Binding the auxin-induced SAUR protein of flowering plants (Mesangiospermae) means matching a surface where aliphatic and aromatic side chains lie beside charged groups and exposed loop backbone. A binder must cover the nonpolar parts without burying polar groups unpaired. All structures and binding changes here are computed predictions, not experimental observations.

Target sequence: MAILRMIKKSSATRDIPKGHFAVYVGEMQKKRFMIPISFLSEPLFQDLLSQAEEEFGFDHPMGGVTIPCSEDLFIDVTSRLRK

Starting design, a 66-residue helical minibinder: SHLALALLYLNDPGRVSRAELRRMPRRAARFFTRQADSLEREAPGSPEAREQIRNLRRAIAIIRSQ

Folding the sequences together gives this model.
Amino acid sequence: MAILRMIKKSSATRDIPKGHFAVYVGEMQKKRFMIPISFLSEPLFQDLLSQAEEEFGFDHPMGGVTIPCSEDLFIDVTSRLRK
Amino acid sequence: SHLALALLYLNDPGRVSRAELRRMPRRAARFFTRQADSLEREAPGSPEAREQIRNLRRAIAIIRSQ
């Protein structure tokens, strides 16, 4: 159950698939991605979240999780985590 | 990453142990407080929200007891 689905019932959050949560990614322009909750346990993904924590702590500027890495790197990491 | 653990707890609290919660920084307790307060405001009648609020309050108490 994603926290964004529980707090904000906007059109952007009502389409979040079951077992997924939303993140915002990008160094300049932020793009929204839906990722499986299981990725939260993956070491490669935790490295990205460590960068987000270092930059923003727990106070993210868009009201949701923001990862300050390039879109290309994010896509590369998440593609490796898929079966 | 403490952020990853916090997000995992929000989405599936059964995957985070009590020991892991104890090691979280106090800023995670503030984060959980904000989530619980938001749920109380925006979904006061929801049984799912009440369960999540109870889980959040338990985590907050564990973190602050350290």
């Amino acid at each position: 159950m994603a926290i964004l689905r529980m707090i904000k019932k906007s059109s952007a959050t009502r389409d979040i698939p079951k077992g997924h949560f939303a993140v915002y990614v990008g160094e300049m322009q932020k793009k929204r991605f839906m990722i499986p909750i299981s990725f939260l346990s993956e070491p490669l993904f935790q490295d990205l979240l460590s960068q987000a924590e270092e930059e923003f702590g727990f106070d993210h500027p868009m009201g949701g999780v923001t990862i300050p890495c390039s879109e290309d790197l994010f896509i590369d990491v998440t593609s490796r985590l898929r079966k | 990453s403490h952020l990853a653990l916090a997000l995992l707890y929000l989405n599936d609290p059964g995957r985070v142990s009590r020991a892991e919660l104890r090691r979280m920084p106090r800023r995670a307790a503030r984060f959980f407080t904000r989530q619980a307060d938001s749920l109380e405001r925006e979904a006061p009648g929801s049984p799912e929200a009440r369960e999540q609020i109870r889980n959040l309050r338990r985590a907050i108490a564990i973190i602050r007891s350290q």

Each variant is made from, and compared with, the parent sequence, meaning the best design so far. Residues belong to the binder unless identified as the target's.

## Variant 1: L3→H + A6→Y + L39→W

L3 lies against target E53, F58 and H60, A6 meets target F58, and L39 grazes target M6 and I7. Computed binding goes down sharply, leaving no reliable bound arrangement. Added polarity and bulk may disrupt the fit around target F58.

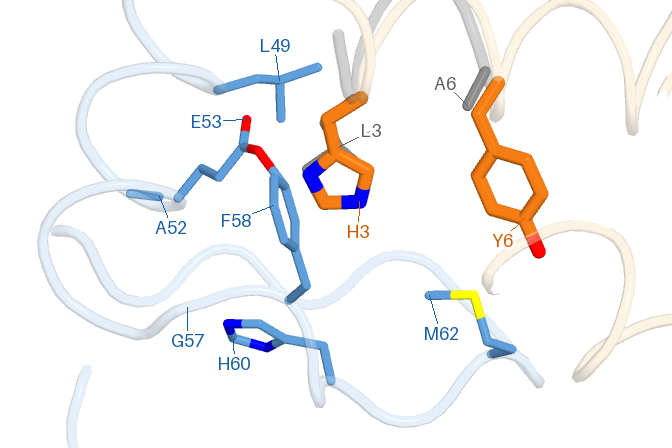
L3→H + A6→Y near target E53, F58 and H60, with old side chains gray, new ones orange and target residues blue. In every panel, a dashed line is a polar contact in that particular model; a bond that most other predictions lack is treated as absent in the text.

## Variant 2: R34→N + Q35→E

R34 forms a salt bridge with target D59 and hydrogen-bonds to the target F58 backbone, while Q35 touches target I3. The pair is predicted to be neutral and is not kept. N34 has no lasting partner, E35 skims target L4, and E42 leaves target I7, suggesting that the lost contacts contribute little here.

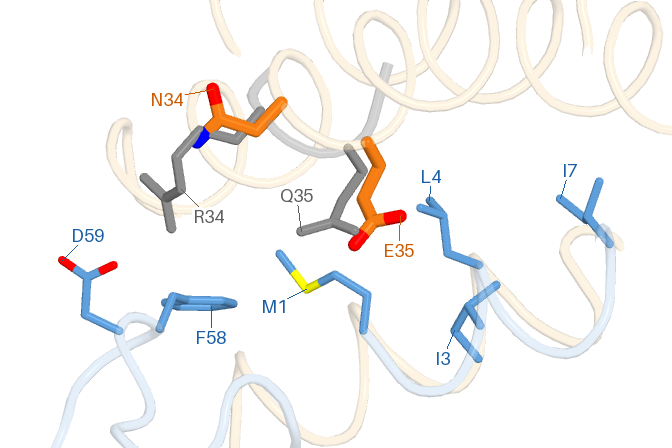
R34→N + Q35→E near target I3, L4, F58 and D59.

## Variant 3: L7→K + L8→M

L7 sits against target L40, L49 and V65, and L8 also meets target L40. The variant comes out far behind in the prediction. Its placement is uncertain, plausibly because burying a charged lysine among nonpolar side chains is costly, although M8 may contribute.

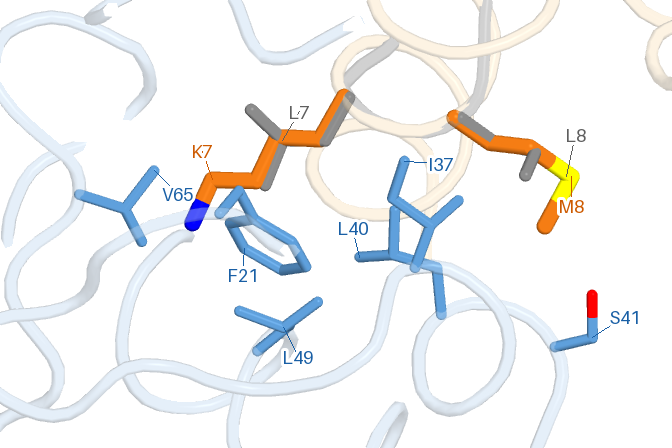
L7→K + L8→M overlaid on the parent's pose, near target L40, L49 and V65.

## Variant 4: L3→F + A28→H

L3 and A28 both contact target F58, from different helices. These edits are predicted to be strongly deleterious. No well-defined complex emerges, perhaps because two new rings crowd the space around the target's phenylalanine.

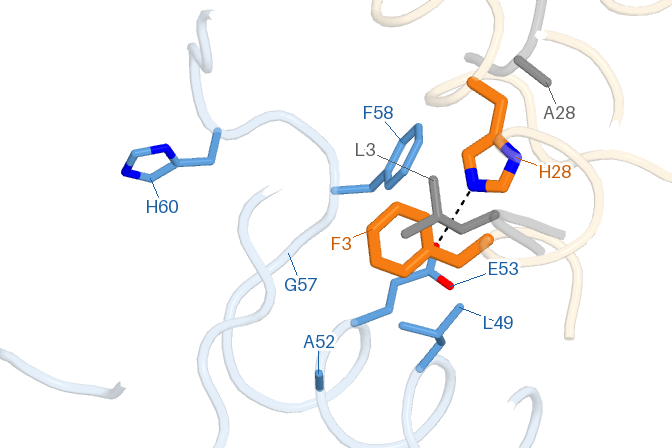
L3→F + A28→H near target E53, F58 and H60.

## Variant 5: L7→I + N11→F + Q52→R

L7 occupies the patch around target L40, N11 touches target M1 and I37 and hydrogen-bonds to the target A2 backbone, and Q52 meets target M6. Computed binding goes up, and this becomes the parent sequence.

I7 contacts target F21, L40 and V65, F11 spans target I3, L4, H20, F21 and I37, and R52 meets target L4. L10, F31 and Q35 also gain contacts near the target's N-terminus. Broader nonpolar burial probably outweighs the lost hydrogen bond, though no edit is isolated.

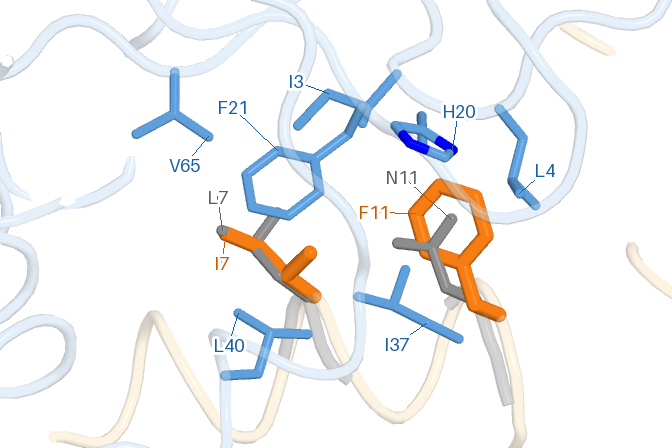
L7→I + N11→F near target H20, F21, I37 and L40.

## Variant 6: L10→F + F11→Y

L10 and F11 share target I3 and L4, with F11 also covering target H20, F21 and I37. The variant falls behind in the prediction. F10 has no stable contact, Y11 retains only target F21 and I37, and S38 loses its hydrogen bond to the target A2 backbone. The larger side chains may fit less closely.

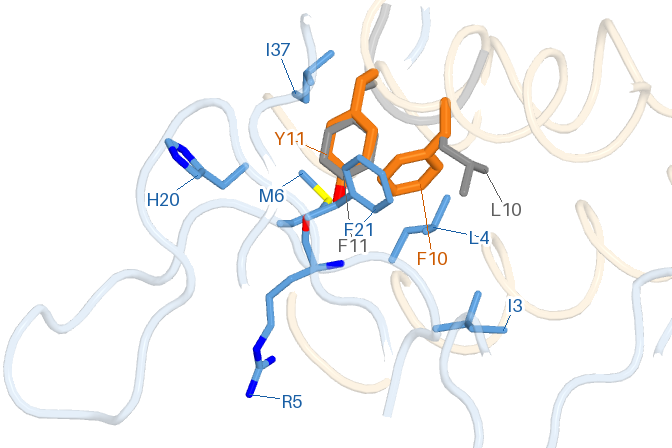
L10→F + F11→Y near target I3, L4, F21 and I37.

## Variant 7: A4→N + E42→R

A4 brushes target L40 and L49, whereas E42 has no persistent partner. Computed binding drops steeply, and the binder cannot be placed reliably. A larger, polar asparagine may be unwelcome beside the target's leucines, but the effects are not separated.

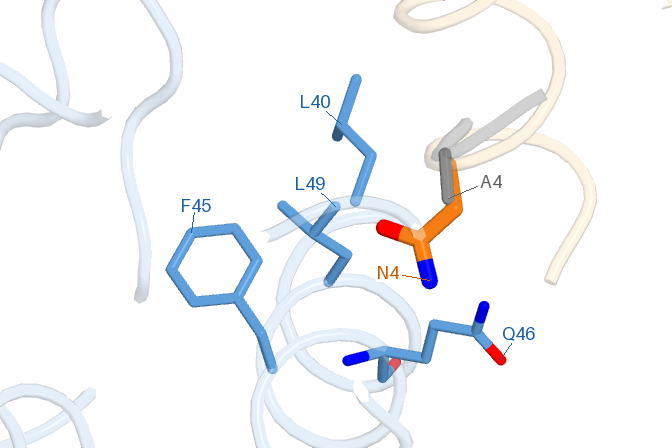
A4→N overlaid on the parent's pose, near target L40 and L49.

## Variant 8: R34→N + E42→R

R34 hydrogen-bonds to the target F58 backbone, and E42 remains unengaged. This combination is predicted to be highly deleterious. No dependable complex results, and the parent's contacts do not explain so large a loss.

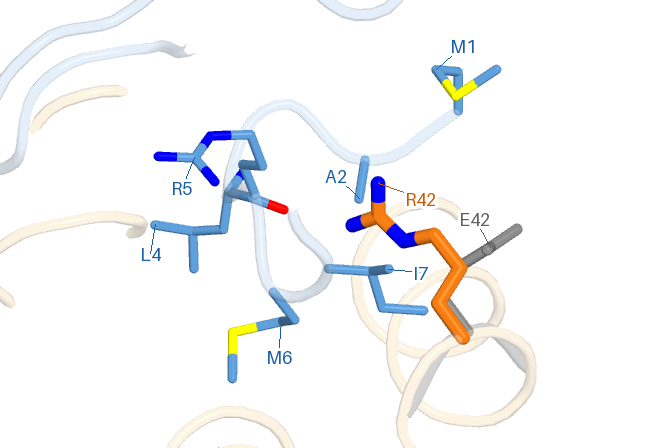
E42→R overlaid on the parent's pose, near target R5, M6 and I7.

## Variant 9: L10→W + Q35→G

L10 touches target I3 and L4, while Q35 contacts target A2 and I3, hydrogen-bonding to the latter's backbone. The prediction puts this variant far behind, without a settled binding mode. Tryptophan may be too bulky, and glycine both removes a side chain and tends to weaken helices.

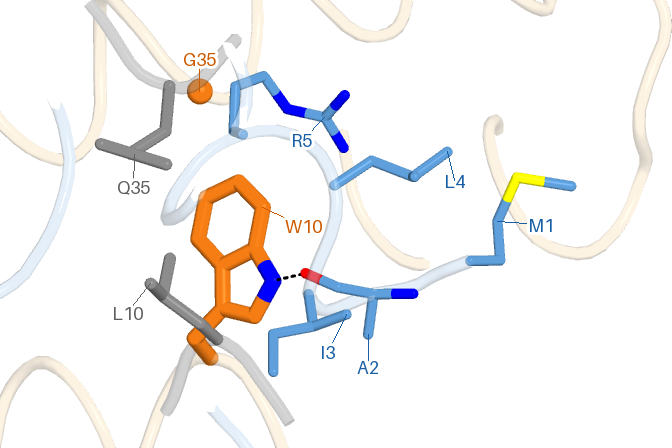
L10→W + Q35→G near target A2, I3 and L4.

## Variant 10: R27→Y + F31→L

Both residues lean on target F58, and F31 also reaches target I3. Computed binding goes down greatly. The bound geometry is unresolved, possibly because the edits reshape the surface that holds target F58.

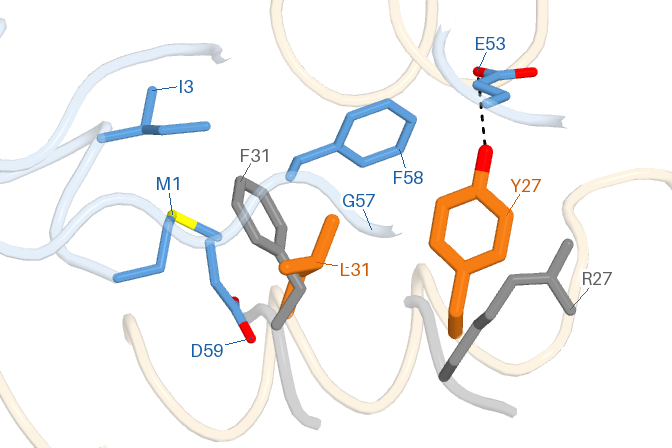
R27→Y + F31→L near target I3, E53 and F58.

## Variant 11: R34→N + L56→A

R34 bonds to the target F58 backbone, while L56, in helix 4, makes no sustained target contact. The edits are predicted to be beneficial, and both enter the parent sequence.

The binder shifts, with N34 hydrogen-bonding to the target H60 backbone and resting against target H60 and P61. F31 gains a backbone-to-backbone hydrogen bond with target F58, R30 meets target D59, and I7 reaches target L49, while S1, A6 and L10 lose contacts. The shorter residue 34 may let helix 3 approach this loop. However, R34→N brings no predicted gain in variants 2 and 8, so its context, possibly including A56, seems to matter.

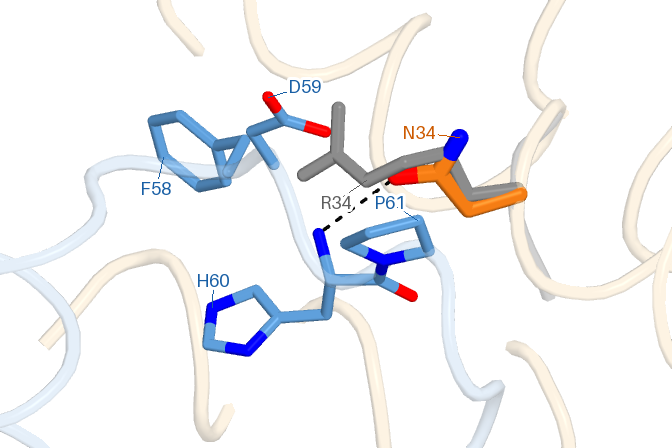
R34→N near target H60 and P61, with the earlier binder overlaid on the new pose.

## Variant 12: N34→R + L39→P

N34 engages target H60 and P61, and L39 has no regular partner. A large fall in computed binding follows. R34 bonds to the target H60 backbone and pairs with target D59, but the binder shifts, separating L3 from target H60. F31 loses target V65 and its backbone bond to target F58. Proline probably distorts helix 3, although the arginine may share responsibility.

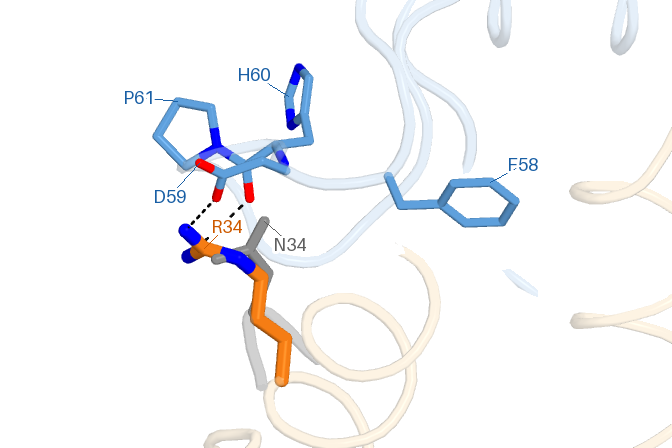
N34→R near target D59, H60 and P61.

## Variant 13: A28→W + N34→Y

A28 adjoins target F58, and N34 sits against target H60 and P61. The pair is predicted to be severely deleterious. No trustworthy placement is found, suggesting that large aromatic groups hold helix 3 away from this loop.

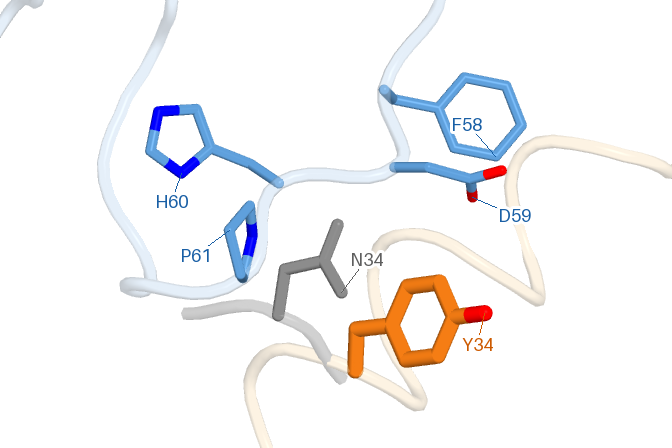
N34→Y near target F58, H60 and P61.

## Variant 14: L8→Y + P25→V

L8 contacts target L40, and the loop residue P25 contacts target F58. This variant comes out far behind in the prediction, with its orientation undetermined. Tyrosine may fit the aliphatic contact poorly, or removing proline may loosen the binder's loop.

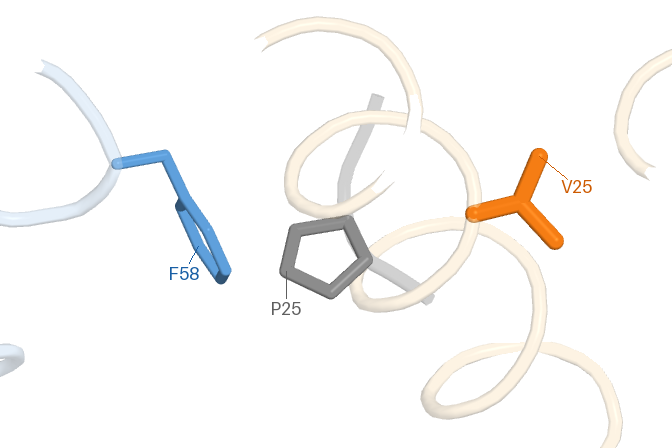
P25→V overlaid on the parent's pose, beside target F58.

## Variant 15: E42→R + S46→H

E42 only grazes target M62, and S46, in the following loop, has no consistent contact. The variant comes out ahead in the prediction and becomes the parent sequence.

H46 meets target I16, E48 meets target K18, R52 hydrogen-bonds to the target P17 backbone, and L3 gains target A52. R42 lies near target R32, a like-charge pairing that should be unfavorable, so the wider footprint is the likelier explanation.

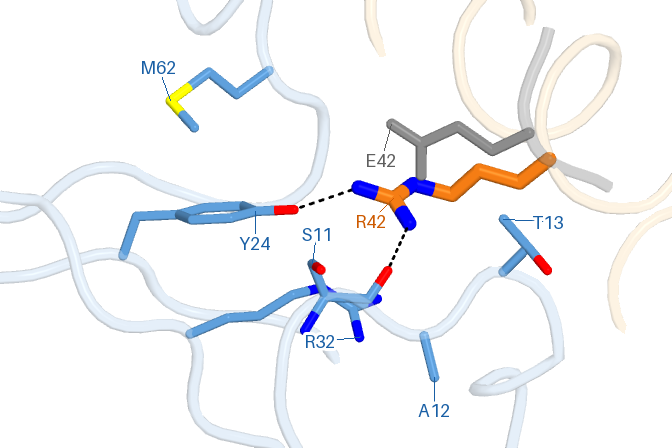
E42→R near target Y24, R32 and M62.

## Variant 16: L3→M + A28→Y + S38→R

L3 contacts target A52, E53, F58 and H60, A28 meets target F58, and S38 brushes target M62 and G63. Computed binding falls sharply, with no clear docking arrangement. Crowding around target F58 is plausible, as in other variants that enlarge residue 28.

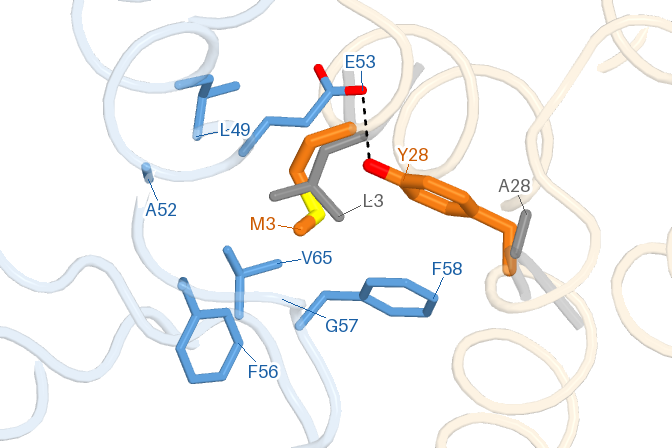
L3→M + A28→Y near target A52, E53 and F58.

## Variant 17: A4→P + F11→L + A43→I

A4 lightly touches target L40 and L49, F11 covers target G19, H20, F21 and I37, and A43 meets target I16. Together the edits are predicted to be strongly deleterious. The binder sits differently, with P4 against target L48, C69 and L73, L11 against target L44, R80 and L81, and I43 unengaged. A disturbed helix 1 or the missing aromatic ring may undermine the earlier fit.

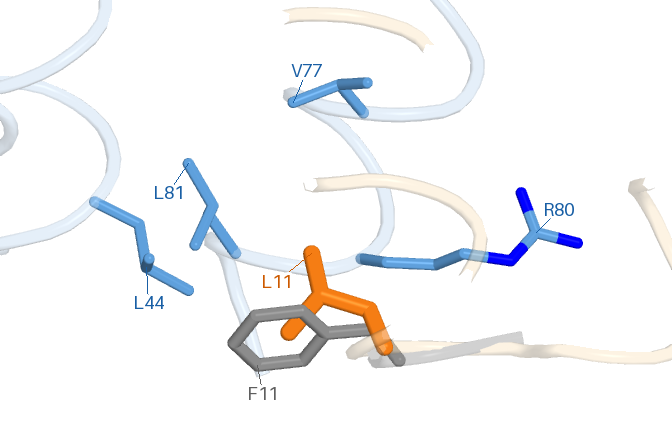
F11→L near target L44, R80 and L81, with the earlier binder overlaid on the new pose.

## The design and its interface

Variant 15 is the best overall, carrying L7→I + N11→F + R34→N + E42→R + S46→H + Q52→R + L56→A. It comes out far ahead of the starting design in the prediction, with a confidently modelled interface.

Final sequence: SHLALAILYLFDPGRVSRAELRRMPRRAARFFTNQADSLERRAPGHPEARERIRNARRAIAIIRSQ

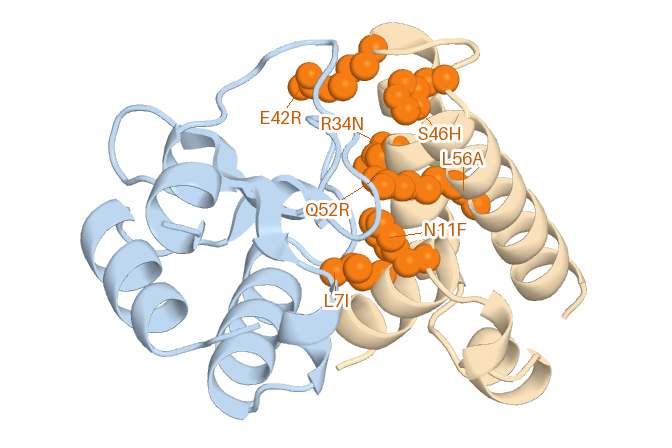
The final complex, with the target pale blue, the binder pale orange and side chains that differ from the start as orange spheres.

The predictions favor covering two nonpolar regions, although the grouped edits leave each position's preference an inference. Aliphatic I7 and L8 and aromatic F11 cover the patch formed by target F21, I37, L40, L49 and V65. Target F58 is surrounded by H2, aliphatic L3, P25, small A28 and aromatic F31.

Polar contacts border these regions. The backbone at positions 2 and 3 hydrogen-bonds with target E53, cationic R30 pairs with target D59, and the amide residues N34 and Q35 bond to the target backbone at H60 and G64. Farther out, A43 and H46 touch target I16, and R52 bonds to the target backbone at P17 and H20.

The predictions disfavor combinations that replace L3, enlarge positions 10 or 28, put charged or polar groups at positions 4 or 7, exchange F11 for tyrosine or leucine, or introduce proline or glycine into the contacting helices.